User: What is the target, and where does the nanobody sit on it?

Target: MKKWLVTFLLFFSVSALGLESKIISENEVSAYLYHDVTVCGLVKQVKSTAKATYFNLGGIYPNQKVTFLIWAENRLPFLNKFGNLNMLQNKYLCAKGYVSEYKGKPQIVLTATDLLRFTK

Starting nanobody: EVQLVESGGGLVQPGGSLRLSCAASGRTSSLSIVGWFRQAPGQEREFVALIYLNSGATDYSDSAKGRFTISRDNAKNTVYLQMNSLKPEDTGVYFCAATSTDRTDVPYWGQGTQVTVSS

In silico complex, binder last:
């Protein structure tokens, strides 16, 4: 009983719940709606507008499987770090964040530059 | 078609203050976001602060929070960076950058102004 209780308590350490972001492809994103994940894949299309820059994976609009979105308010630091964001078309990128849904399509909104990286 | 000119850099002792100005000229009515970036020798250029010209909303790097204030005067087409409690690690060239509603993917850059913080 005493040895069993000590062993059992050690298995419930809060620090053992240190979860890193799960890495998934664009083909898996629909299963992770409303979860924090890292999505990696080929950027098929980049579109920059006055309101936002959109990175579409798994297809071009309106057939993309997921969009990485940078609102215009957050865009200038990304332009500094990555250069012209349109040149990221046909690059493999990873985005870390919460998978939300807009008009039936998964998206990840990027608010800081460390949430977007090249694969590797 | 937009030109940005920084001014107000100089030599200052630790704990001192400087106010940088970024004056915009040309087709300034389409400017939307103006920011400050800095670069020390041998370092990558890093974000310092930005402001939305229409709403006045701001954002700061961790190193700038609590010490630096970005502000605007839309009538003068000028953005300011008030830098207080300056430290030697704030030394570098400070660049103004901007995006516009009709050129969203390539910033306009100023030439930079030198800030040196040393005893």
């Amino acid at each position: 009983m005493k040895k069993w209780l000590v062993t059992f308590l050690l298995f419930f350490s809060v620090s053992a719940l240190g979860l890193e972001s799960k890495i998934i492809s664009e083909n898996e994103v629909s299963a992770y709606l409303y979860h924090d994940v890292t999505v990696c894949g080929l950027v098929k299309q980049v579109k920059s507008t006055a309101k936002a820059t959109y990175f579409n994976l798994g297809g071009i609009y309106p057939n993309q499987k997921v969009t990485f979105l940078i609102w215009a308010e957050n865009r200038l630091p990304f332009l500094n770090k990555f250069g012209n964001l349109n040149m990221l078309q046909n690059k493999y990128l990873c985005a870390k964040g919460y998978v939300s849904e807009y008009k039936g399509k998964p998206q990840i909104v990027l608010t800081a530059t460390d949430l977007l990286r090249f694969t590797k | 078609e937009v030109q940005l000119v920084e001014s107000g850099g100089g030599l200052v002792q630790p704990g001192g203050s400087l106010r940088l100005s970024c004056a915009a000229s040309g087709r300034t009515s389409s400017l939307s976001i103006v920011g400050w970036f800095r670069q020390a020798p041998g370092q990558e250029r890093e974000f310092v602060a930005l402001i939305y010209l229409n709403s006045g909303a701001t954002d700061y790097s961790d190193s700038a929070k609590g010490r630096f204030t970005i502000s605007r005067d839309n009538a003068k087409n000028t953005v300011y960076l008030q830098m207080n409690s300056l430290k030697p690690e704030d030394t570098g060239v400070y660049f103004c950058a901007a995006t516009s509603t009709d050129r969203t993917d390539v910033p306009y850059w100023g030439q930079g102004t030198q800030v040196t913080v040393s005893s």

Advisor: It is a DNA-binding protein from Haemophilus parahaemolyticus, possibly just one domain. The site centres on the target's helical stretch from Ala72 to Asn80, with Ser48 to Ala50 and Asn84 to Asn86 alongside. Numbering is sequential along each chain, not by an antibody scheme. All structures and binding effects here are predicted, not measured.

User: What does the first trial, threonine 104 to leucine in the binder's CDR3, do?

Advisor: It gives a predicted gain and becomes the running best. Threonine packs against target Thr49 and Arg75, hydrogen bonding to the latter through its own backbone. Leucine trades Arg75 for target Ala50, and its larger nonpolar surface probably suits the Thr49 and Ala50 methyl groups. Binder Asp105 also gains a hydrogen bond to target Ser48.

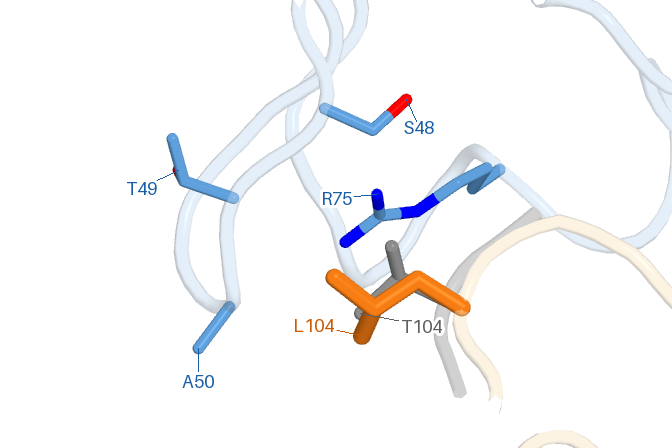
Threonine 104 to leucine beside target Thr49, Ala50 and Arg75, with the old side chain gray, the new orange and the target blue. Throughout, dashed lines are the polar contacts of just the one model drawn; some don't hold up in repeat predictions, and the text doesn't count them.

User: And leucine 104 to serine?

Advisor: A large predicted loss follows, with no reliable binding pose. Small, polar serine presumably cannot replace leucine's packing on target Thr49 and Ala50.

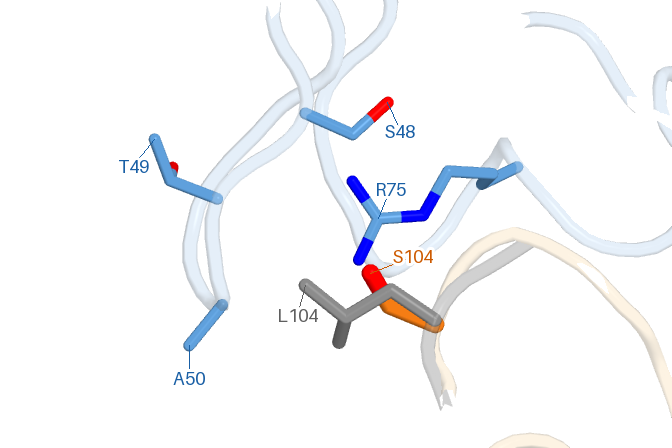
Leucine 104 to serine near target Thr49 and Ala50.

User: What about aspartate 105 to histidine?

Advisor: That substitution is expected to hurt. Aspartate hydrogen bonds to target Ser48 and Asn86, whereas histidine only rests against Asn86.

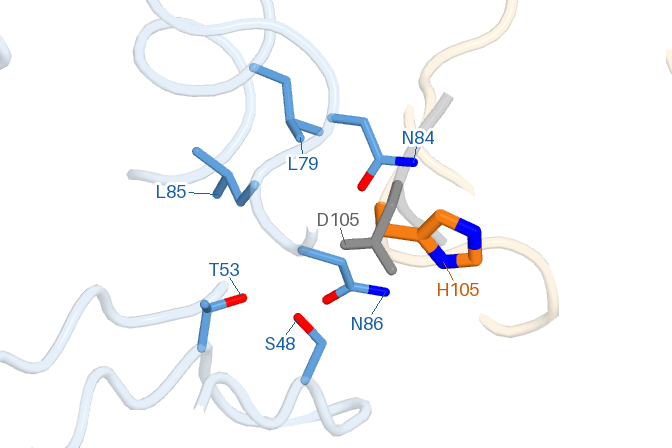
Aspartate 105 to histidine near target Ser48 and Asn86.

User: How does aspartate 105 to tyrosine fare?

Advisor: It is predicted to be deleterious. The ring touches target Ser48, Asn84 and Asn86, but both hydrogen bonds disappear. Packing seems a poor substitute for a carboxylate that accepts bonds from these polar side chains.

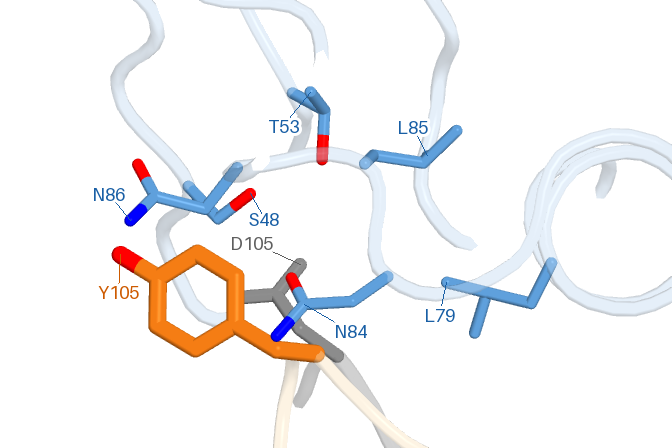
Aspartate 105 to tyrosine near target Ser48, Asn84 and Asn86.

User: What happens with leucine 50 to phenylalanine, in CDR2?

Advisor: It is expected to reduce affinity sharply. Leucine packs against target Pro77, while phenylalanine yields no dependable pose, perhaps because its rigid ring lacks room.

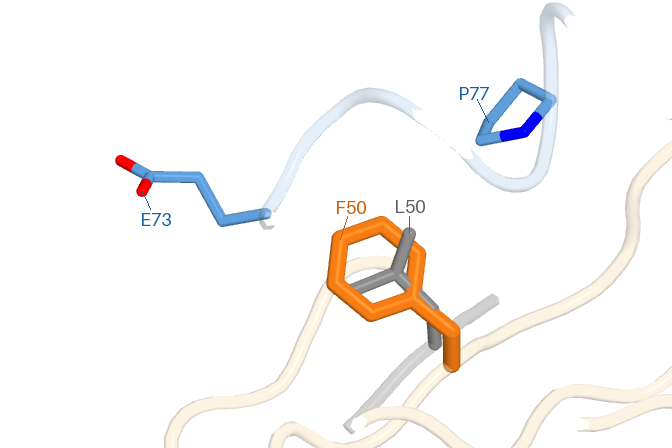
Leucine 50 to phenylalanine near target Glu73 and Pro77.

User: And tyrosine 52 to arginine, in the same loop?

Advisor: This is predicted to be beneficial and is carried forward. In the running best, tyrosine has no stable target contact. Arginine lies against target Glu73 and hydrogen bonds to its backbone and to target Asn74. A long hydrogen-bond donor appears to suit this polar, acidic spot.

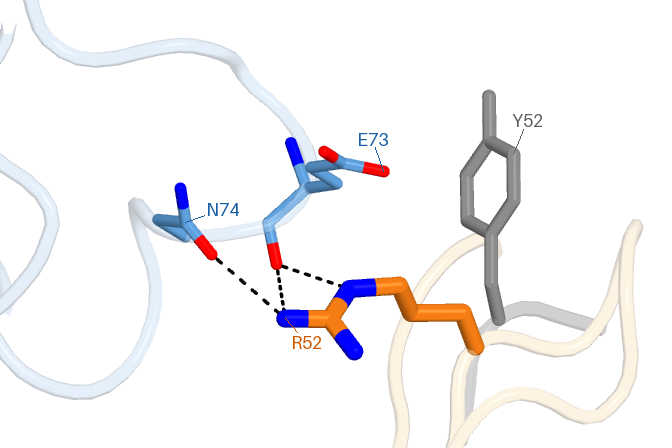
Tyrosine 52 to arginine beside target Glu73 and Asn74.

User: What does threonine 99 to glutamate do in CDR3?

Advisor: It is expected to enhance affinity, and joins Leu104 and Arg52 in the running best. Threonine packs against target Leu76, whereas glutamate forms a salt bridge with target Arg75. The charge pairing is a likely cause, though the binder also shifts position.

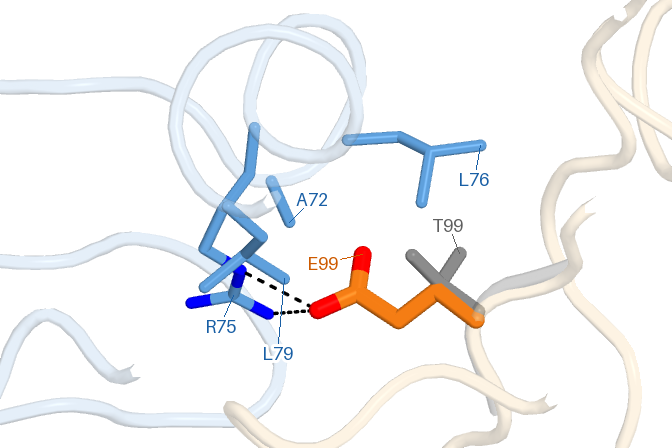
Threonine 99 to glutamate near target Arg75 and Leu76.

User: How about glutamate 99 to serine?

Advisor: The predicted loss is large, and no convincing pose emerges. Serine has neither the charge nor the length for the salt bridge to target Arg75.

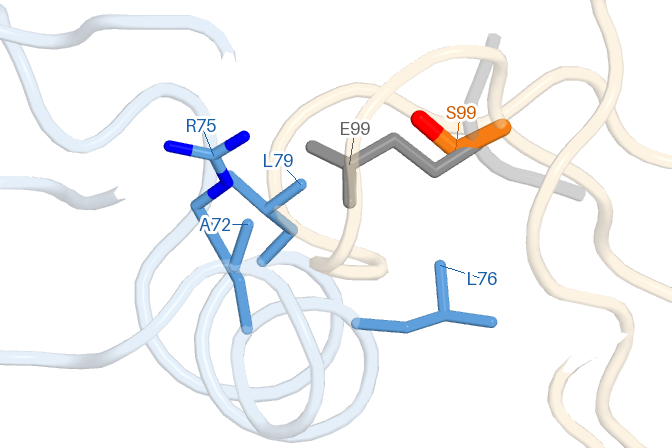
Glutamate 99 to serine near target Arg75, overlaid on the earlier pose.

User: And proline 107 to arginine, further along CDR3?

Advisor: It is predicted to be strongly deleterious. Proline sits against target Leu76 and Leu79, and arginine leaves the pose uncertain. A long, charged side chain probably fits this greasy patch poorly.

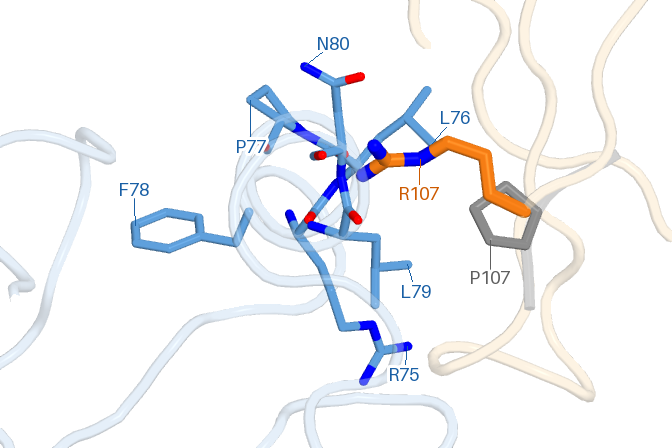
Proline 107 to arginine near target Leu76 and Leu79, overlaid on the earlier pose.

User: What does aspartate 105 to tyrosine do with Arg52 and Glu99 present?

Advisor: Here it brings a large predicted loss. Tyrosine lies against target Ser48, Thr49, Ala50 and Arg75 and bonds to the Ala50 backbone, but aspartate's bonds to Ser48 and Asn86 vanish. Binder Leu50 also leaves target Pro77, and binder Arg52 loses its bond to target Glu73, suggesting that the ring disturbs the wider interface.

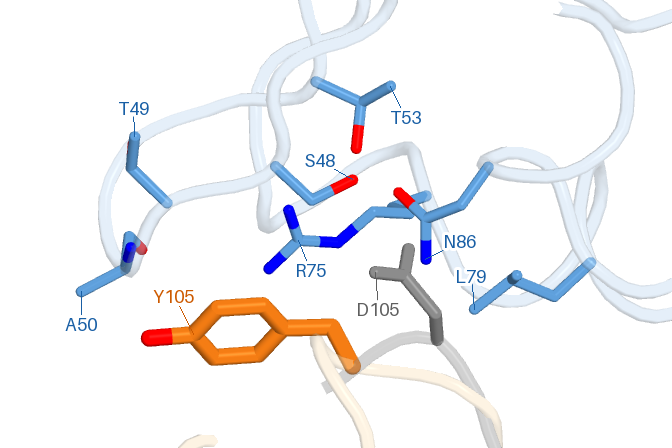
Aspartate 105 to tyrosine among target Ser48, Thr49, Ala50, Arg75 and Asn86.

User: What about glutamate 99 to aspartate?

Advisor: That is expected to hurt badly, with no trustworthy pose. Aspartate keeps the charge but is one carbon shorter, so the bridge to target Arg75 seems to depend on reach too.

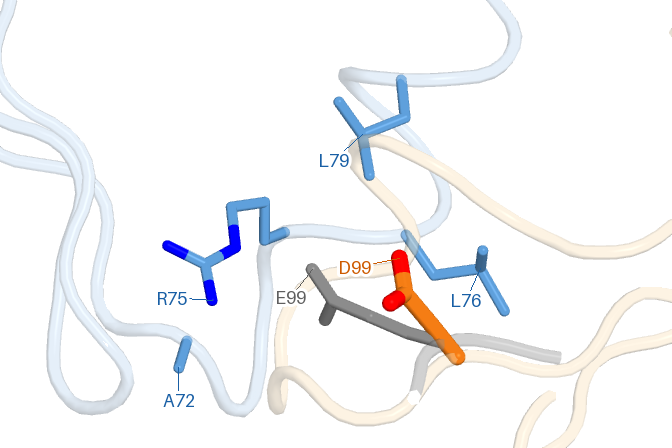
Glutamate 99 to aspartate near target Arg75, overlaid on the earlier pose.

User: And proline 107 to alanine?

Advisor: The result is a predicted loss. Alanine keeps target Leu79 but loses target Leu76, as does binder Ala97. New contacts by binder Leu104 and Asp105 apparently do not compensate. Proline may both cover the leucines and stiffen the loop.

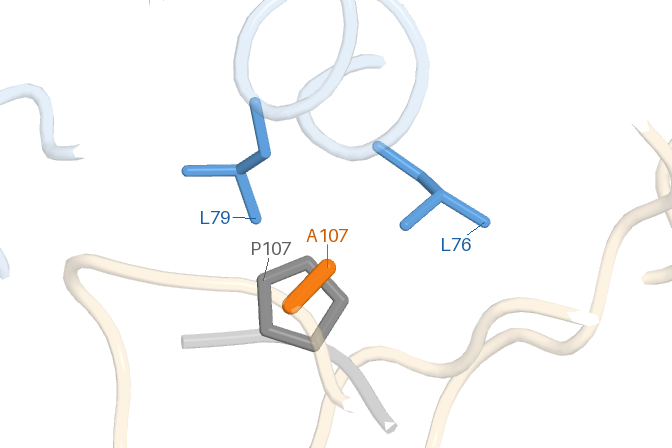
Proline 107 to alanine beside target Leu76 and Leu79.

User: How does leucine 104 to glycine fare?

Advisor: It is expected to reduce affinity greatly. The packing on target Thr49 and Ala50 goes, and glycine merely grazes target Arg75. As with serine, lost nonpolar bulk is the likely reason.

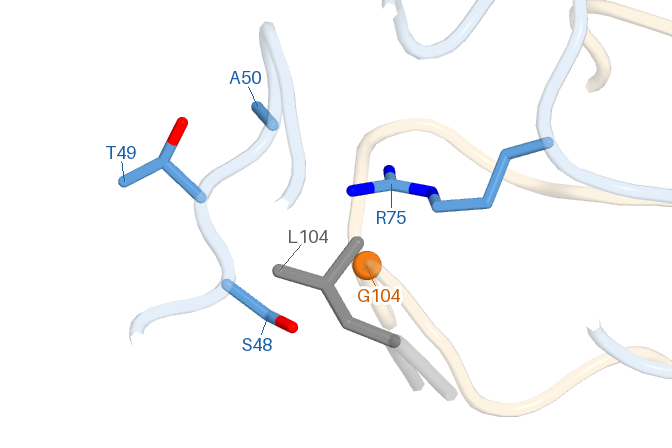
Leucine 104 to glycine near target Thr49, Ala50 and Arg75.

User: What happens with glycine 35 to tyrosine, in CDR1?

Advisor: This is predicted to be highly deleterious, and the pose becomes unreliable. Glycine only brushes target Leu76, but may leave space for it that a ring would block.

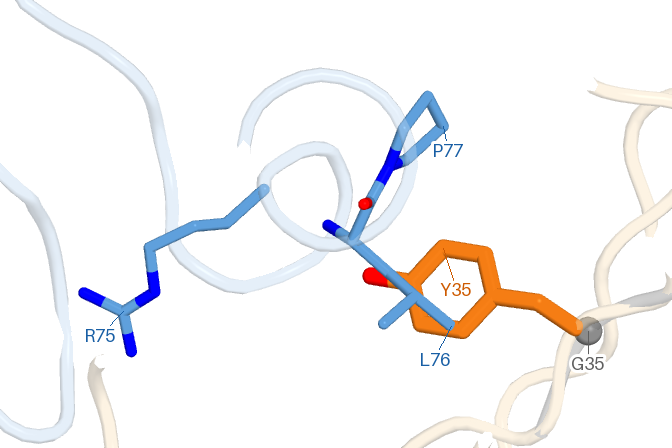
Glycine 35 to tyrosine near target Leu76, overlaid on the earlier pose.

User: And isoleucine 33 to valine, also in CDR1?

Advisor: It is expected to help, and enters the running best. Both side chains pack against target Glu73 and Leu76, so the contacts do not explain the difference.

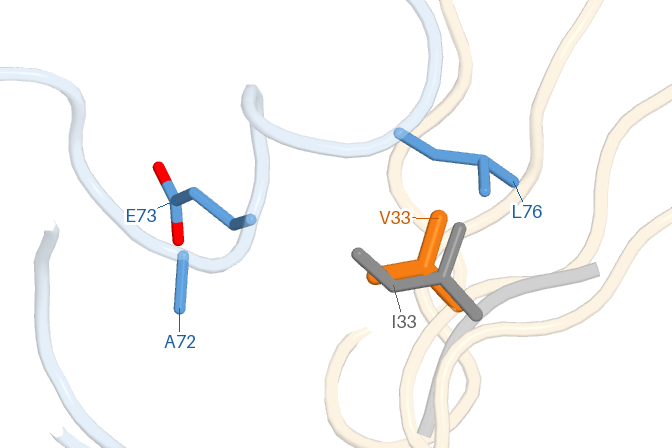
Isoleucine 33 to valine beside target Glu73 and Leu76.

User: What about valine 33 to phenylalanine?

Advisor: That gives a predicted loss. The ring keeps target Glu73 but swaps Leu76 for Ala72, and binder Arg52 loses its contacts with target Glu73 and Asn74. The extra bulk may push the arginine away.

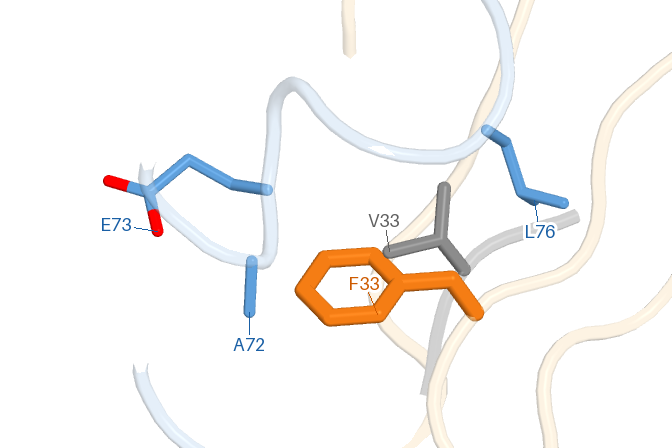
Valine 33 to phenylalanine near target Ala72, Glu73 and Leu76.

User: And valine 33 to glutamate?

Advisor: A large predicted loss results, with no credible pose. Valine's neighbours are the target's acidic Glu73 and nonpolar Leu76, both plausibly hostile to a negative charge.

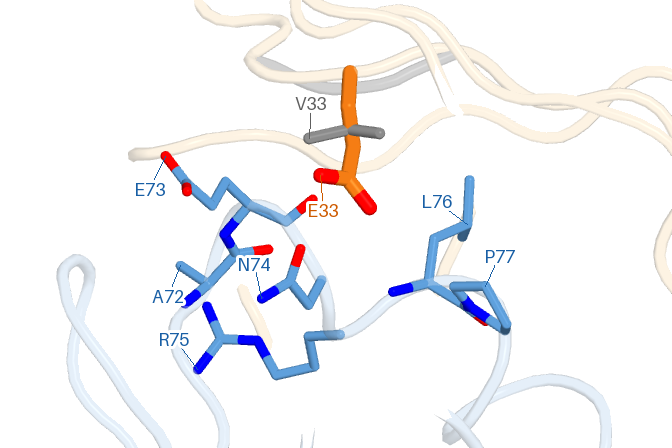
Valine 33 to glutamate near target Glu73 and Leu76, overlaid on the earlier pose.

User: Which design comes out best overall?

Advisor: The one combining threonine 104 to leucine, tyrosine 52 to arginine, threonine 99 to glutamate and isoleucine 33 to valine. It shows a large predicted gain over the start, and its interface is modelled with confidence.

Final nanobody: EVQLVESGGGLVQPGGSLRLSCAASGRTSSLSVVGWFRQAPGQEREFVALIRLNSGATDYSDSAKGRFTISRDNAKNTVYLQMNSLKPEDTGVYFCAAESTDRLDVPYWGQGTQVTVSS

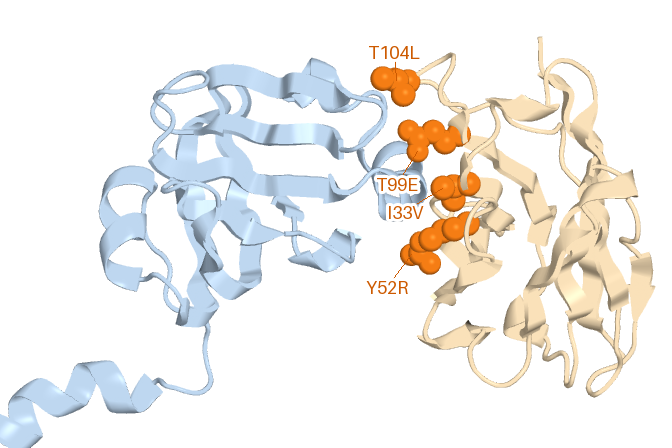
The final complex, with the target pale blue, the binder pale orange and side chains that differ from the start as orange spheres.

User: So what does this target want from a binder?

Advisor: The predictions favor compact nonpolar side chains over target Leu76, Pro77 and Leu79, supplied by binder Val33, Leu50, Ala97 and Pro107, with Gly35 left small. Binder framework residues Phe37, Phe47, Arg45 and Trp109 complete the contact around target Pro77 and Asn80, though no trial varies them.

Around that core, they favor leucine at binder position 104 for target Thr49 and Ala50, arginine at 52 for target Glu73 and Asn74, glutamate at 99 for target Arg75, and aspartate at 105 for target Ser48 and Asn86.

They disfavor aromatic rings at binder positions 33, 35, 50 and 105, glutamate at 33, arginine or alanine at 107, and shorter side chains at 99 and 104.